Swaps in an antibody Fv against a nucleotidyltransferase domain protein

The target is a Polymerase beta nucleotidyltransferase domain-containing protein from Acidobacteriota, and its sequence as modelled here, which may be one domain of the whole, is: MKMATGFIDKDAVLAARNLLRSMGATQVFIFGSAAKGRLRPDSDVDMAATGLPSQVYFSAVSKASDLLGRPVDLVDLDEPTPLVGYLLASGELVRVE

The starting binder is an antibody Fv, with H: marking its heavy chain, L: its light chain, and residues numbered straight along each chain: VH: QVQLVQSGAEVKKPGSSVKVSCKASGGIISKLLISWVRQAPGQGLEWMGWIRHLADMTNYAQKFQGRVIITADESSNTAYMELNSLKSEDTAVYYCAKPHVAPDDDDGELSESQMDIWGQGTMVTVSS VL: DIVLTQTPLSLPVSLGDQASISCRSSQSLVPSYGLNAPHWYLQKPGQSPKLLIYKTSNRYSGVPDRFSGSGSGTDFTLKISRVEAEDLGVYFCSQLSYSLILTFGAGTKLELK

The two are predicted to dock like this:
């Protein structure tokens, strides 16, 4: 068995970004393996957003996952967690444009 | 590698404003967290705020809230710190910096996220 | 807010001495991603601060092995096994919070007797 990697489908990521923005997000990013072009076929997609209301968070994750056809790990950049601090400080975030 | 180069020393009168620039080379300012720190003569280091331009996020120390404006310009690859309503107590060297961070599963390579980078400092003197 | 208290504020030494500098935080530090972790800087006259030790005990690139860091919780120490002339200056302990606020100790001036 081989483990192929690559970039995520740009059109699908843009559709997910547009979905998240329609739910209140102001900025949407990818990071991790998806952003580095190292996404495995069985990997979750790491996304992050600003402005997304906490009340819609679970729904947003579910809908984005359905749209991308694979699980999405969505980080709320408005939360002061260690991971958020690292993502903001590290330069790993790639804005979905 | 990545360098931060700041604008030159300034002499200002009380009540005026100063805008210090911080230009990145070997890196992209909009992808970096840029923190501003000052040091009054003979004193310690005092954090003023940061900008994470790509995320449209800034954070200011309470002491400077309402007087400080931190911005960045992608086209010139430059961050700026503007301090308004200057007082003699604002006489200091002003630094821009990208602080060290690392992933928890660090593989030992010195990546852009792991580099600790400081500008050379900008002396701002506020006197009548 | 986290307060870092350094002792001593002035440390006179002779070249070749061992030197030890203490940093105590007002809250227990919980390191993750290099955040909320004690770092040590050296600032020589007329220069910007230079990172020596990150995450309590890791030497930054190019830092001689005579520098070592240790500690946990609220109490951290920087040691210099044999002070050289190039080591003179002001040492700061520091941490970067999860909200990316930089905190510094007041500094320890390492100077010749």
């Amino acid at each position: 068995m081989k483990m192929a990697t690559g970039f995520i489908d740009k059109d699908a990521v843009l559709a997910a970004r547009n979905l998240l923005r329609s739910m209140g997000a102001t900025q949407v990013f990818i990071f991790g393996s998806a952003a580095k072009g190292r996404l495995r076929p069985d990997s979750d997609v790491d996304m992050a957003a600003t402005g997304l209301p906490s009340q819609v968070y679970f729904s947003a994750v579910s809908k984005a996952s359905d749209l991308l056809g694979r699980p999405v790990d969505l980080v709320d950049l408005d939360e002061p967690t260690p991971l958020v601090g690292y993502l903001l400080a590290s330069g790993e975030l790639v804005r979905v444009e | 590698q990545v360098q931060l180069v700041q604008s030159g020393a300034e002499v200002k009168k009380p009540g005026s404003s100063v805008k210090v620039s911080c230009k990145a080379s070997g890196g992209i300012i909009s992808k970096l967290l840029i923190s501003w720190v000052r040091q009054a003569p003979g004193q310690g280091l005092e954090w003023m705020g940061w900008i994470r331009h790509l995320a449209d996020m800034t954070n200011y120390a309470q002491k400077f809230q309402g007087r400080v404006i931190i911005t960045a310009d992608e086209s010139s690859n430059t961050a700026y710190m503007e301090l308004n309503s200057l007082k003699s107590e604002d006489t200091a060297v002003y630094y821009c910096a990208k602080p060290h961070v690392a992933p928890d599963d660090d593989d030992g390579e010195l990546s852009e996220s792991q580099m600790d980078i400081w500008g050379q400092g900008t002396m701002v003197t506020v006197s009548s | 807010d986290i307060v870092l208290t350094q002792t001593p504020l002035s440390l006179p030494v002779s070249l070749g001495d061992q030197a030890s500098i203490s940093c105590r935080s007002s809250q227990s530090l919980v390191p993750s991603y290099g955040l909320n972790a004690p770092h040590w800087y050296l600032q020589k006259p007329g220069q910007s601060p230079k990172l020596l030790i990150y995450k309590t005990s890791n030497r930054y690139s190019g830092v001689p092995d005579r520098f070592s860091g240790s500690g946990s919780g609220t109490d951290f120490t920087l040691k210099i096994s044999r002070v050289e002339a190039e080591d003179l200056g002001v040492y700061f302990c520091s941490q970067l919070s999860y909200s990316l606020i930089l905190t510094f100790g007041a500094g320890t001036k390492l100077e010749l007797k």

Every structure and every verdict on binding below comes out of computation; none has been measured at the bench.

1. Consider H:S113D, a swap in the heavy chain's third binding loop, CDR-H3. Is it predicted to raise, lower, or preserve binding to the target? To raise it, and the swap is carried forward. In the starting design, S113 rests against the target's S90. In the new model, D113 keeps that contact, reaches the neighboring G91 as well, and its side chain forms a hydrogen bond to the G91 backbone. A likely reason is that the longer, acidic side chain offers this polar stretch of the target more to hold than serine does.

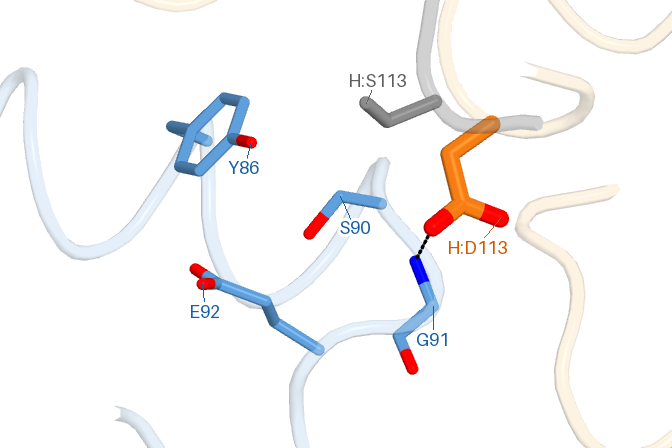
Close-up of H:S113D, with the old side chain in gray, the new one in orange, and the target's Y86, S90, G91 and E92 in blue. Dashes in these pictures mark polar contacts in a single prediction; only those that persist from model to model count as bonds in the text.

2. Could you give me your verdict on H:L33V together with H:M57V: a predicted help, a hindrance, or neither for binding the target? A hindrance, so the best design so far stands. L33 is in CDR-H1 and sits against the target's A89; V33 touches both L88 and A89. M57 is in CDR-H2 and lies against L88; V57 loses that partner and only grazes T50. Elsewhere, H:L54 gives up its backbone hydrogen bond to R95, and L:L100 moves off L88. Valine is as greasy as methionine but shorter, which may be why L88 is left without its partner. The two swaps came together, so neither can be blamed alone.

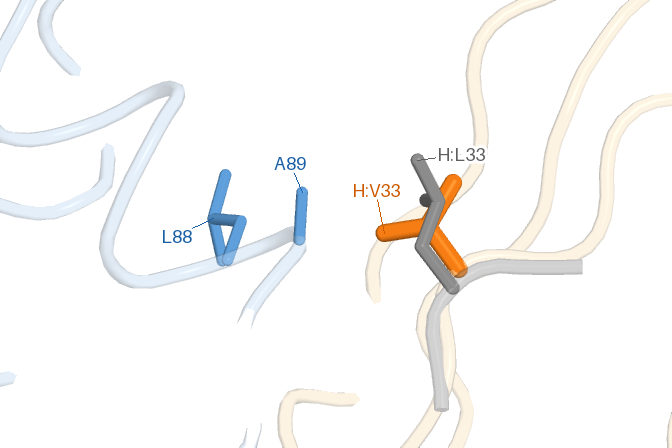
Close-up of H:L33V beside the target's L88 and A89.

3. Statement: L:Y98L with L:L100F would impair recognition of the target. True? True, and the predicted impairment is large, so neither swap is kept. Both positions are in CDR-L3. In the best design so far, Y98 lies against the target's T81 and P82, while L100 nestles among G85, L88 and A89. With both changed, the modelling no longer settles on a placement it can trust, so there are no new contacts to read. One possible reason is size: phenylalanine is bulkier than leucine and may not fit where L100 sat. The pair leaves open which swap does the harm.

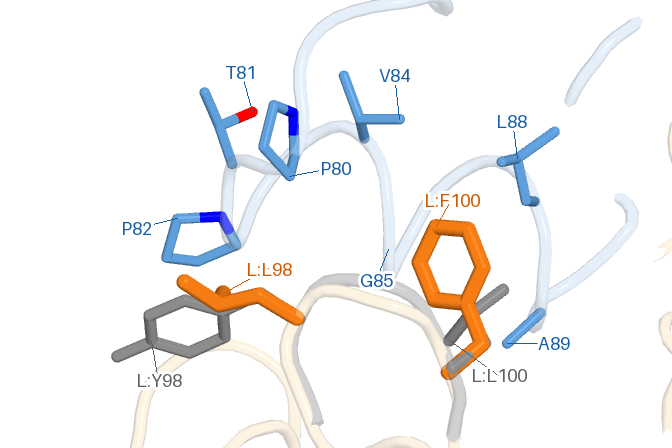
Close-up of L:Y98L and L:L100F, with the target's P80, T81, P82, V84, G85, L88 and A89.

4. Consider H:M57Q with H:D113H. Is the pair predicted to raise, lower, or preserve binding? To lower it, by a wide margin, and the design reverts to D113 and M57. Q57 has only a marginal touch on the target's L88, where M57 made a proper contact. H113 still meets S90 but loses both G91 and the hydrogen bond to its backbone. H:L54 gains contact with F29 and R95, while L:Y98 leaves T81 and L:L100 leaves L88. A polar amide is probably a poorer neighbor for a leucine than methionine is, though the trial cannot separate that from the change at 113.

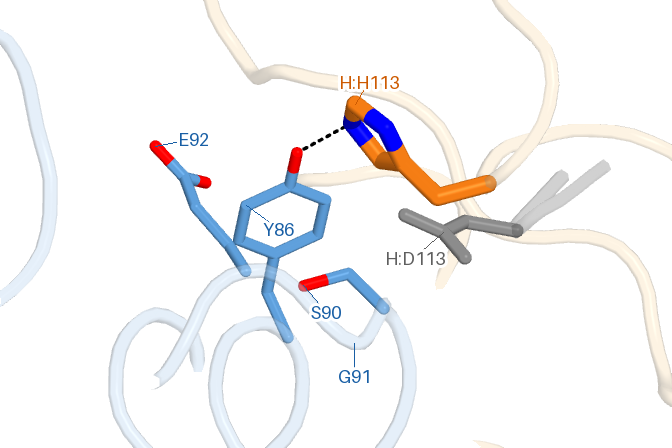
Close-up of H:D113H, with the target's Y86, S90, G91 and E92.

5. What is your verdict on H:P103N: a predicted help, a hindrance, or neither? Neither, really; binding is expected to come out about the same, and P103 stays. This residue is in CDR-H3, against the ring of the target's Y86. N103 keeps that very contact, although H:D113 loses its touch on G91. Proline and asparagine are both fairly small, which may be why Y86 accepts either one.

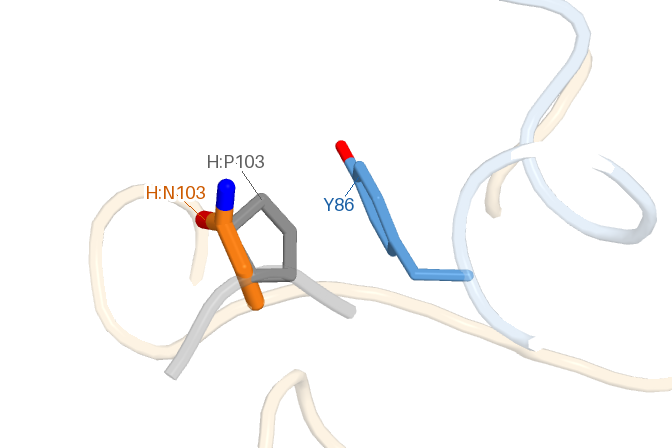
Close-up of H:P103N beside the target's Y86.

6. Statement: H:L33I with H:D113T would impair recognition of the target. True? True, recognition is predicted to be badly impaired, and the swaps are dropped. Before them, L33 touches the target's A89, and D113 holds S90 and G91 with its hydrogen bond to the G91 backbone. Afterwards the model has no dependable placement, so the fate of those contacts is unknown. Threonine lacks aspartate's charge and isoleucine is shaped differently from leucine, but nothing here shows which difference matters.

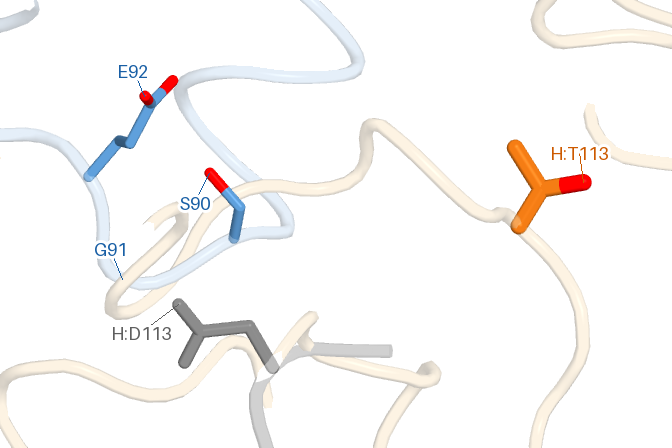
Close-up of H:D113T, with the variant laid onto the earlier design's pose and the target's S90, G91 and E92 drawn.

7. Consider H:D113N by itself. Is it predicted to raise, lower, or preserve binding to the target? To preserve it, more or less, and D113 remains in place. N113 still rests against the target's G91, but the contact with S90 and the hydrogen bond to the G91 backbone are gone. Asparagine matches aspartate closely in size and stays polar, which may be enough here. The result also warns against treating that one hydrogen bond as indispensable.

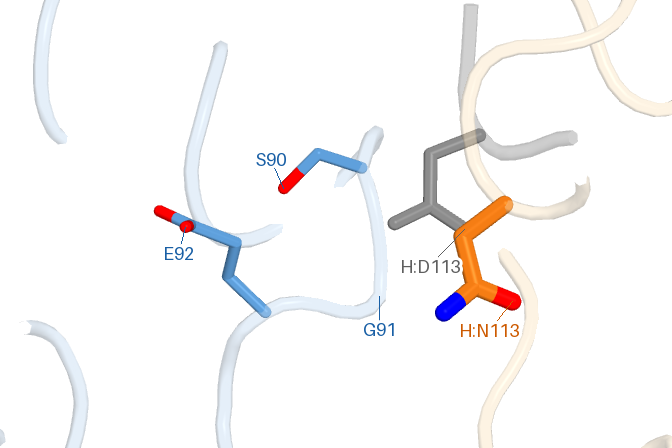
Close-up of H:D113N, with the target's S90, G91 and E92.

8. Would you call L:S32L with L:S99I a predicted help, a hindrance, or neither for binding the target? A help, and both swaps join the best design so far. Position 32 is in CDR-L1, where serine and leucine alike lie against the target's P82. Position 99 is in CDR-L3; S99 only brushes P80, whereas I99 makes a full contact with it. There is a cost, as L:Y98 lets go of T81 and L:L100 of L88. The likely gain is greasy surface set against prolines, which have little use for a serine's hydroxyl. The credit belongs to the pair, since neither swap was tried alone.

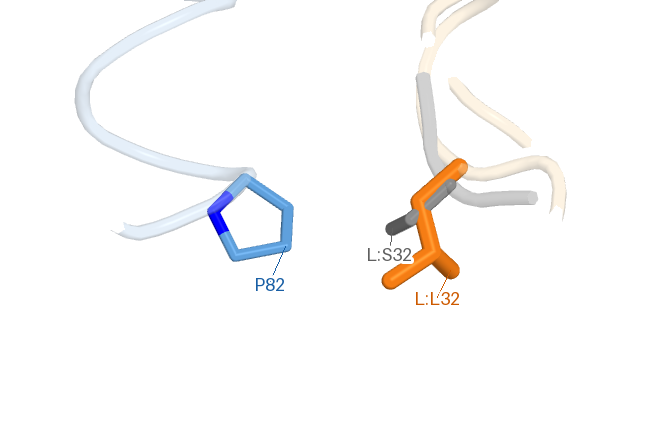
Close-up of L:S32L beside the target's P82.

9. Statement: H:Q114M with L:Y98V would impair recognition of the target. True? True, by prediction, and the design keeps Q114 and Y98. Q114, in CDR-H3, has only a faint contact with the target's Y86, and M114 has no lasting one. At position 98, valine still meets P82, as tyrosine did. Valine is much smaller and lacks the aromatic ring, so it probably covers less of the proline, but the paired swap at 114 keeps that from being certain.

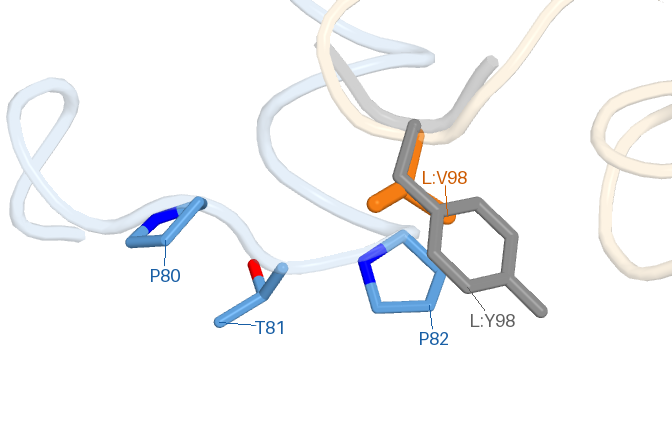
Close-up of L:Y98V, with the target's P80, T81 and P82.

10. Now consider H:Q114F with L:Y98F. Is binding predicted to rise, fall, or hold? To fall, and steeply, so the design is left alone. Y98 had been resting on the target's P82 and Q114 just reaching Y86; for the new pair, the computed placement is too uncertain to describe any contact. F98 keeps the aromatic ring and loses only the hydroxyl, while F114 is a far bulkier change from glutamine. That may point toward 114, but the trial does not isolate it.

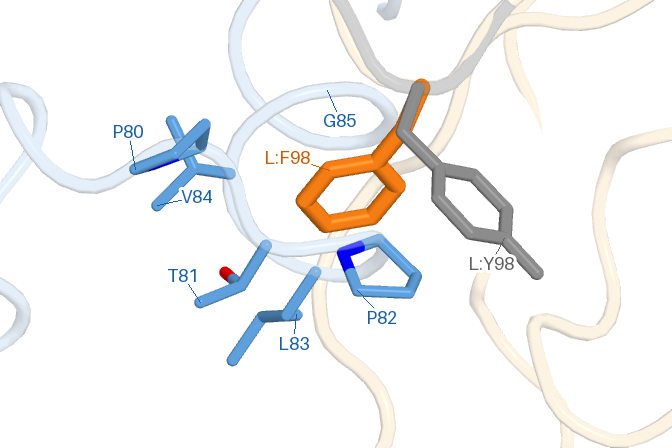
Close-up of L:Y98F, with the variant laid onto the earlier design's pose and the target's P80, T81, P82, L83, V84 and G85 drawn.

11. What do you say to L:L35R: a predicted help, a hindrance, or neither? A hindrance, and a severe one, so L35 stays. This leucine is in CDR-L1, against the target's G85. With arginine there, the model offers no placement worth trusting. As the only swap in the trial, it carries the whole predicted loss. A long, positively charged side chain is probably a poor substitute for a compact, greasy one at this spot.

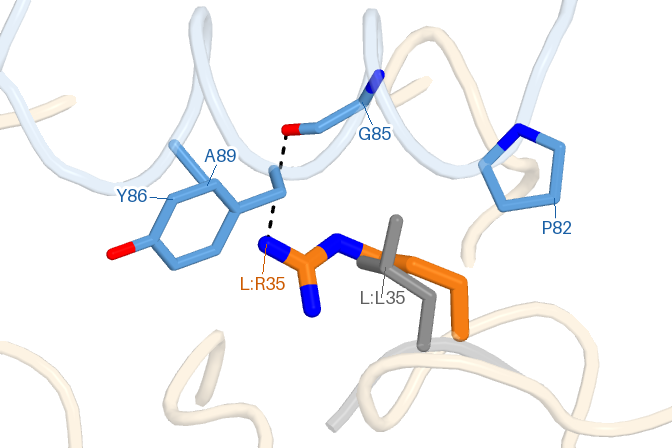
Close-up of L:L35R, with the target's P82, G85, Y86 and A89.

12. Statement: H:V101L with H:S111D would impair recognition of the target. True? Not true; recognition is expected to hold steady, and neither swap is adopted. Both are in CDR-H3. V101 touches the target's Y86, A89 and S90, and L101 touches the same three. Position 111 has no lasting contact before or after. Around them, H:R52 gains a hydrogen bond to the backbone of S90, and H:D113 trades G91 for S90. Leucine is only slightly larger than valine and just as greasy, which fits the unchanged contacts.

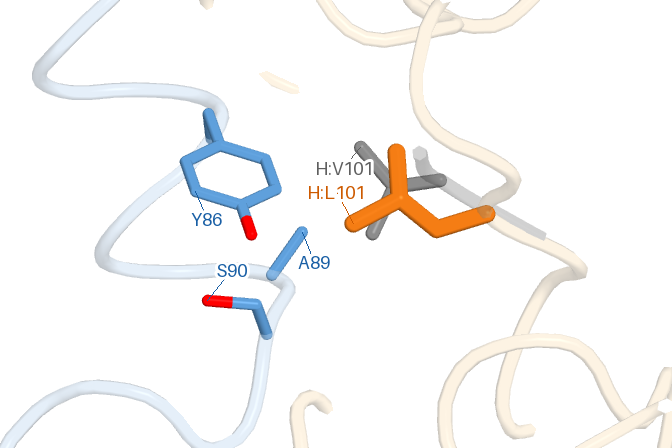
Close-up of H:V101L, with the target's Y86, A89 and S90.

13. Consider H:A55H with H:M57E, both in CDR-H2. Are they predicted to raise, lower, or preserve binding to the target? To lower it greatly, and the best design so far is unchanged. A55 had touched the target's F29 and M57 its L88; H55 and E57 hold on to nothing. H:L54 picks up F29, but H:R52 loses its hydrogen bond to the backbone of L88. A negative charge is likely unwelcome beside a leucine, though the histidine may share the blame.

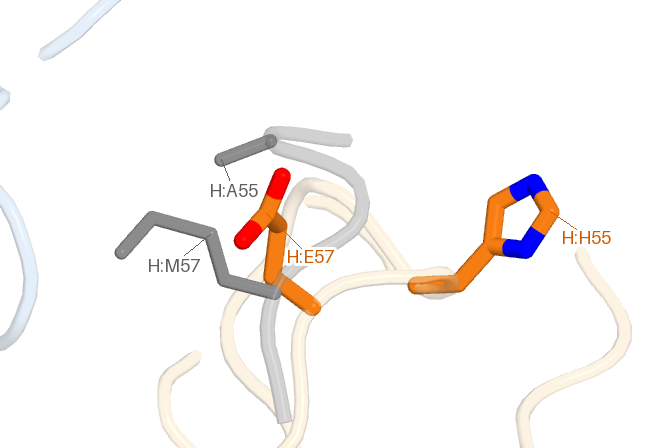
Close-up of H:A55H and H:M57E, with the old binder laid onto the new pose and no target residue near enough to draw.

14. Your verdict on L:S97N, please: a predicted help, a hindrance, or neither? Neither; the forecast is about level, and S97 is retained. This CDR-L3 position has no lasting contact with the target as serine or as asparagine. The one recorded change is that L:L100 regains L88. A small polar residue replacing another, away from the target, would be expected to matter little.

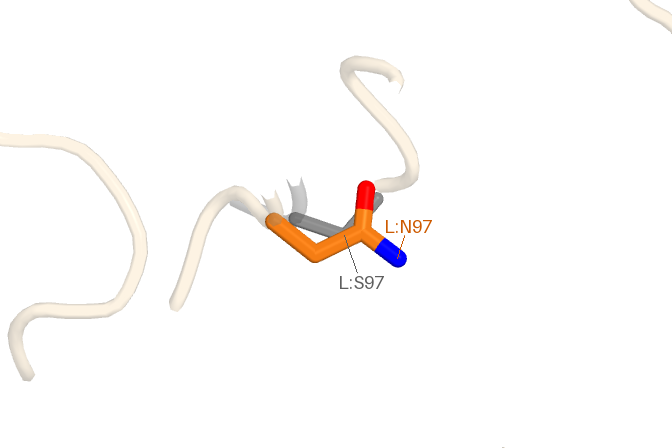
Close-up of L:S97N, where no target residue is near enough to draw.

15. Statement: H:R52Q with H:A102V would impair recognition of the target. True? Not true; recognition is predicted to improve, and both swaps are carried forward. R52, in CDR-H2, lies against the target's L88 and hydrogen-bonds to its backbone, and Q52 does both as well. In CDR-H3, A102 and V102 alike just graze Y86. H:L54 gains F29, while H:D56 loses its hydrogen bond to Q27 and H:D113 its contact with G91. Glutamine is uncharged yet still polar, which fits the hydrogen bond it keeps. The contacts do not clearly explain the gain, nor say which swap earns it.

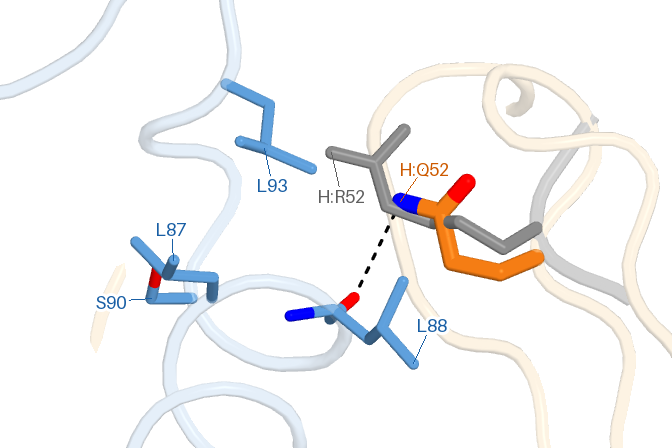
Close-up of H:R52Q, with the target's L87, L88, S90 and L93.

16. Consider H:G108D with L:S97N. Is binding predicted to rise, fall, or hold? To hold, roughly, and neither swap is taken up. G108 is in CDR-H3, and neither it nor D108 has a lasting contact with the target; the same is true of position 97 with either residue. Swaps this far from the partner would be expected to change little, even when one adds a charge.

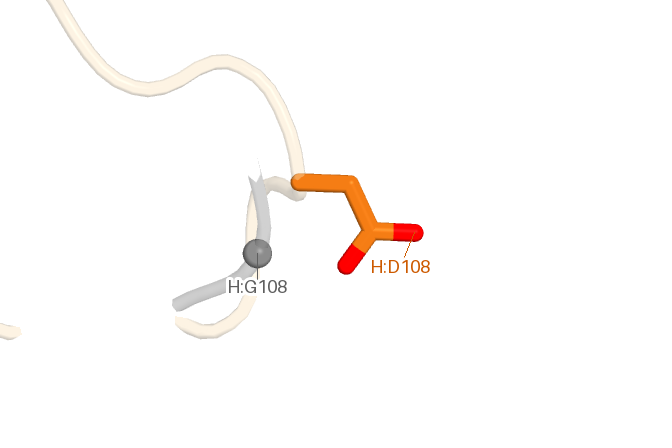
Close-up of H:G108D, where no target residue is near enough to draw.

The best design overall is therefore the one left by trial 15, carrying H:S113D, L:S32L, L:S99I, H:R52Q and H:A102V, and it is predicted to bind far better than the start: VH: QVQLVQSGAEVKKPGSSVKVSCKASGGIISKLLISWVRQAPGQGLEWMGWIQHLADMTNYAQKFQGRVIITADESSNTAYMELNSLKSEDTAVYYCAKPHVVPDDDDGELSEDQMDIWGQGTMVTVSS VL: DIVLTQTPLSLPVSLGDQASISCRSSQSLVPLYGLNAPHWYLQKPGQSPKLLIYKTSNRYSGVPDRFSGSGSGTDFTLKISRVEAEDLGVYFCSQLSYILILTFGAGTKLELK

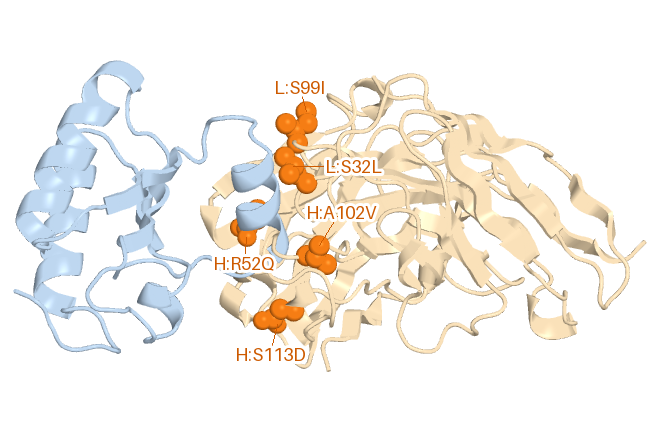
The whole final complex, with the target in pale blue, the binder in pale orange, and the side chains that differ from the start as orange spheres.

What, then, does this target want from a binder? The predictions favor greasy side chains against its greasy surface. On the light chain, L35 and L100 lie along P82, G85, L88 and A89, with L32 and I99 against P82 and P80. Arginine at 35 is the clearest thing to avoid, because it was tested alone. Phenylalanine at 100 is suspect, but it came with a second swap.

On the heavy chain, L33 and M57 meet L88 and A89, and no replacement tried at either position helped. Valine, glutamine and glutamate at 57 all accompanied losses, always in company. V101 rests on Y86, A89 and S90, and leucine seems to serve equally well there. Position 103, against Y86, tolerates proline or asparagine.

Polar groups have their places too. At H:52, a side chain that can hydrogen-bond to the backbone of L88 is favored, and glutamine does this without arginine's charge. At H:113, aspartate improved on serine and asparagine roughly matched it, yet aspartate has no listed contact in the final model, so its role remains unsettled. Tyrosine at L:98 is the safest choice against P82, since leucine, valine and phenylalanine all came with losses, though never alone. Swaps at positions out of the target's reach, such as L:97, are predicted to gain little.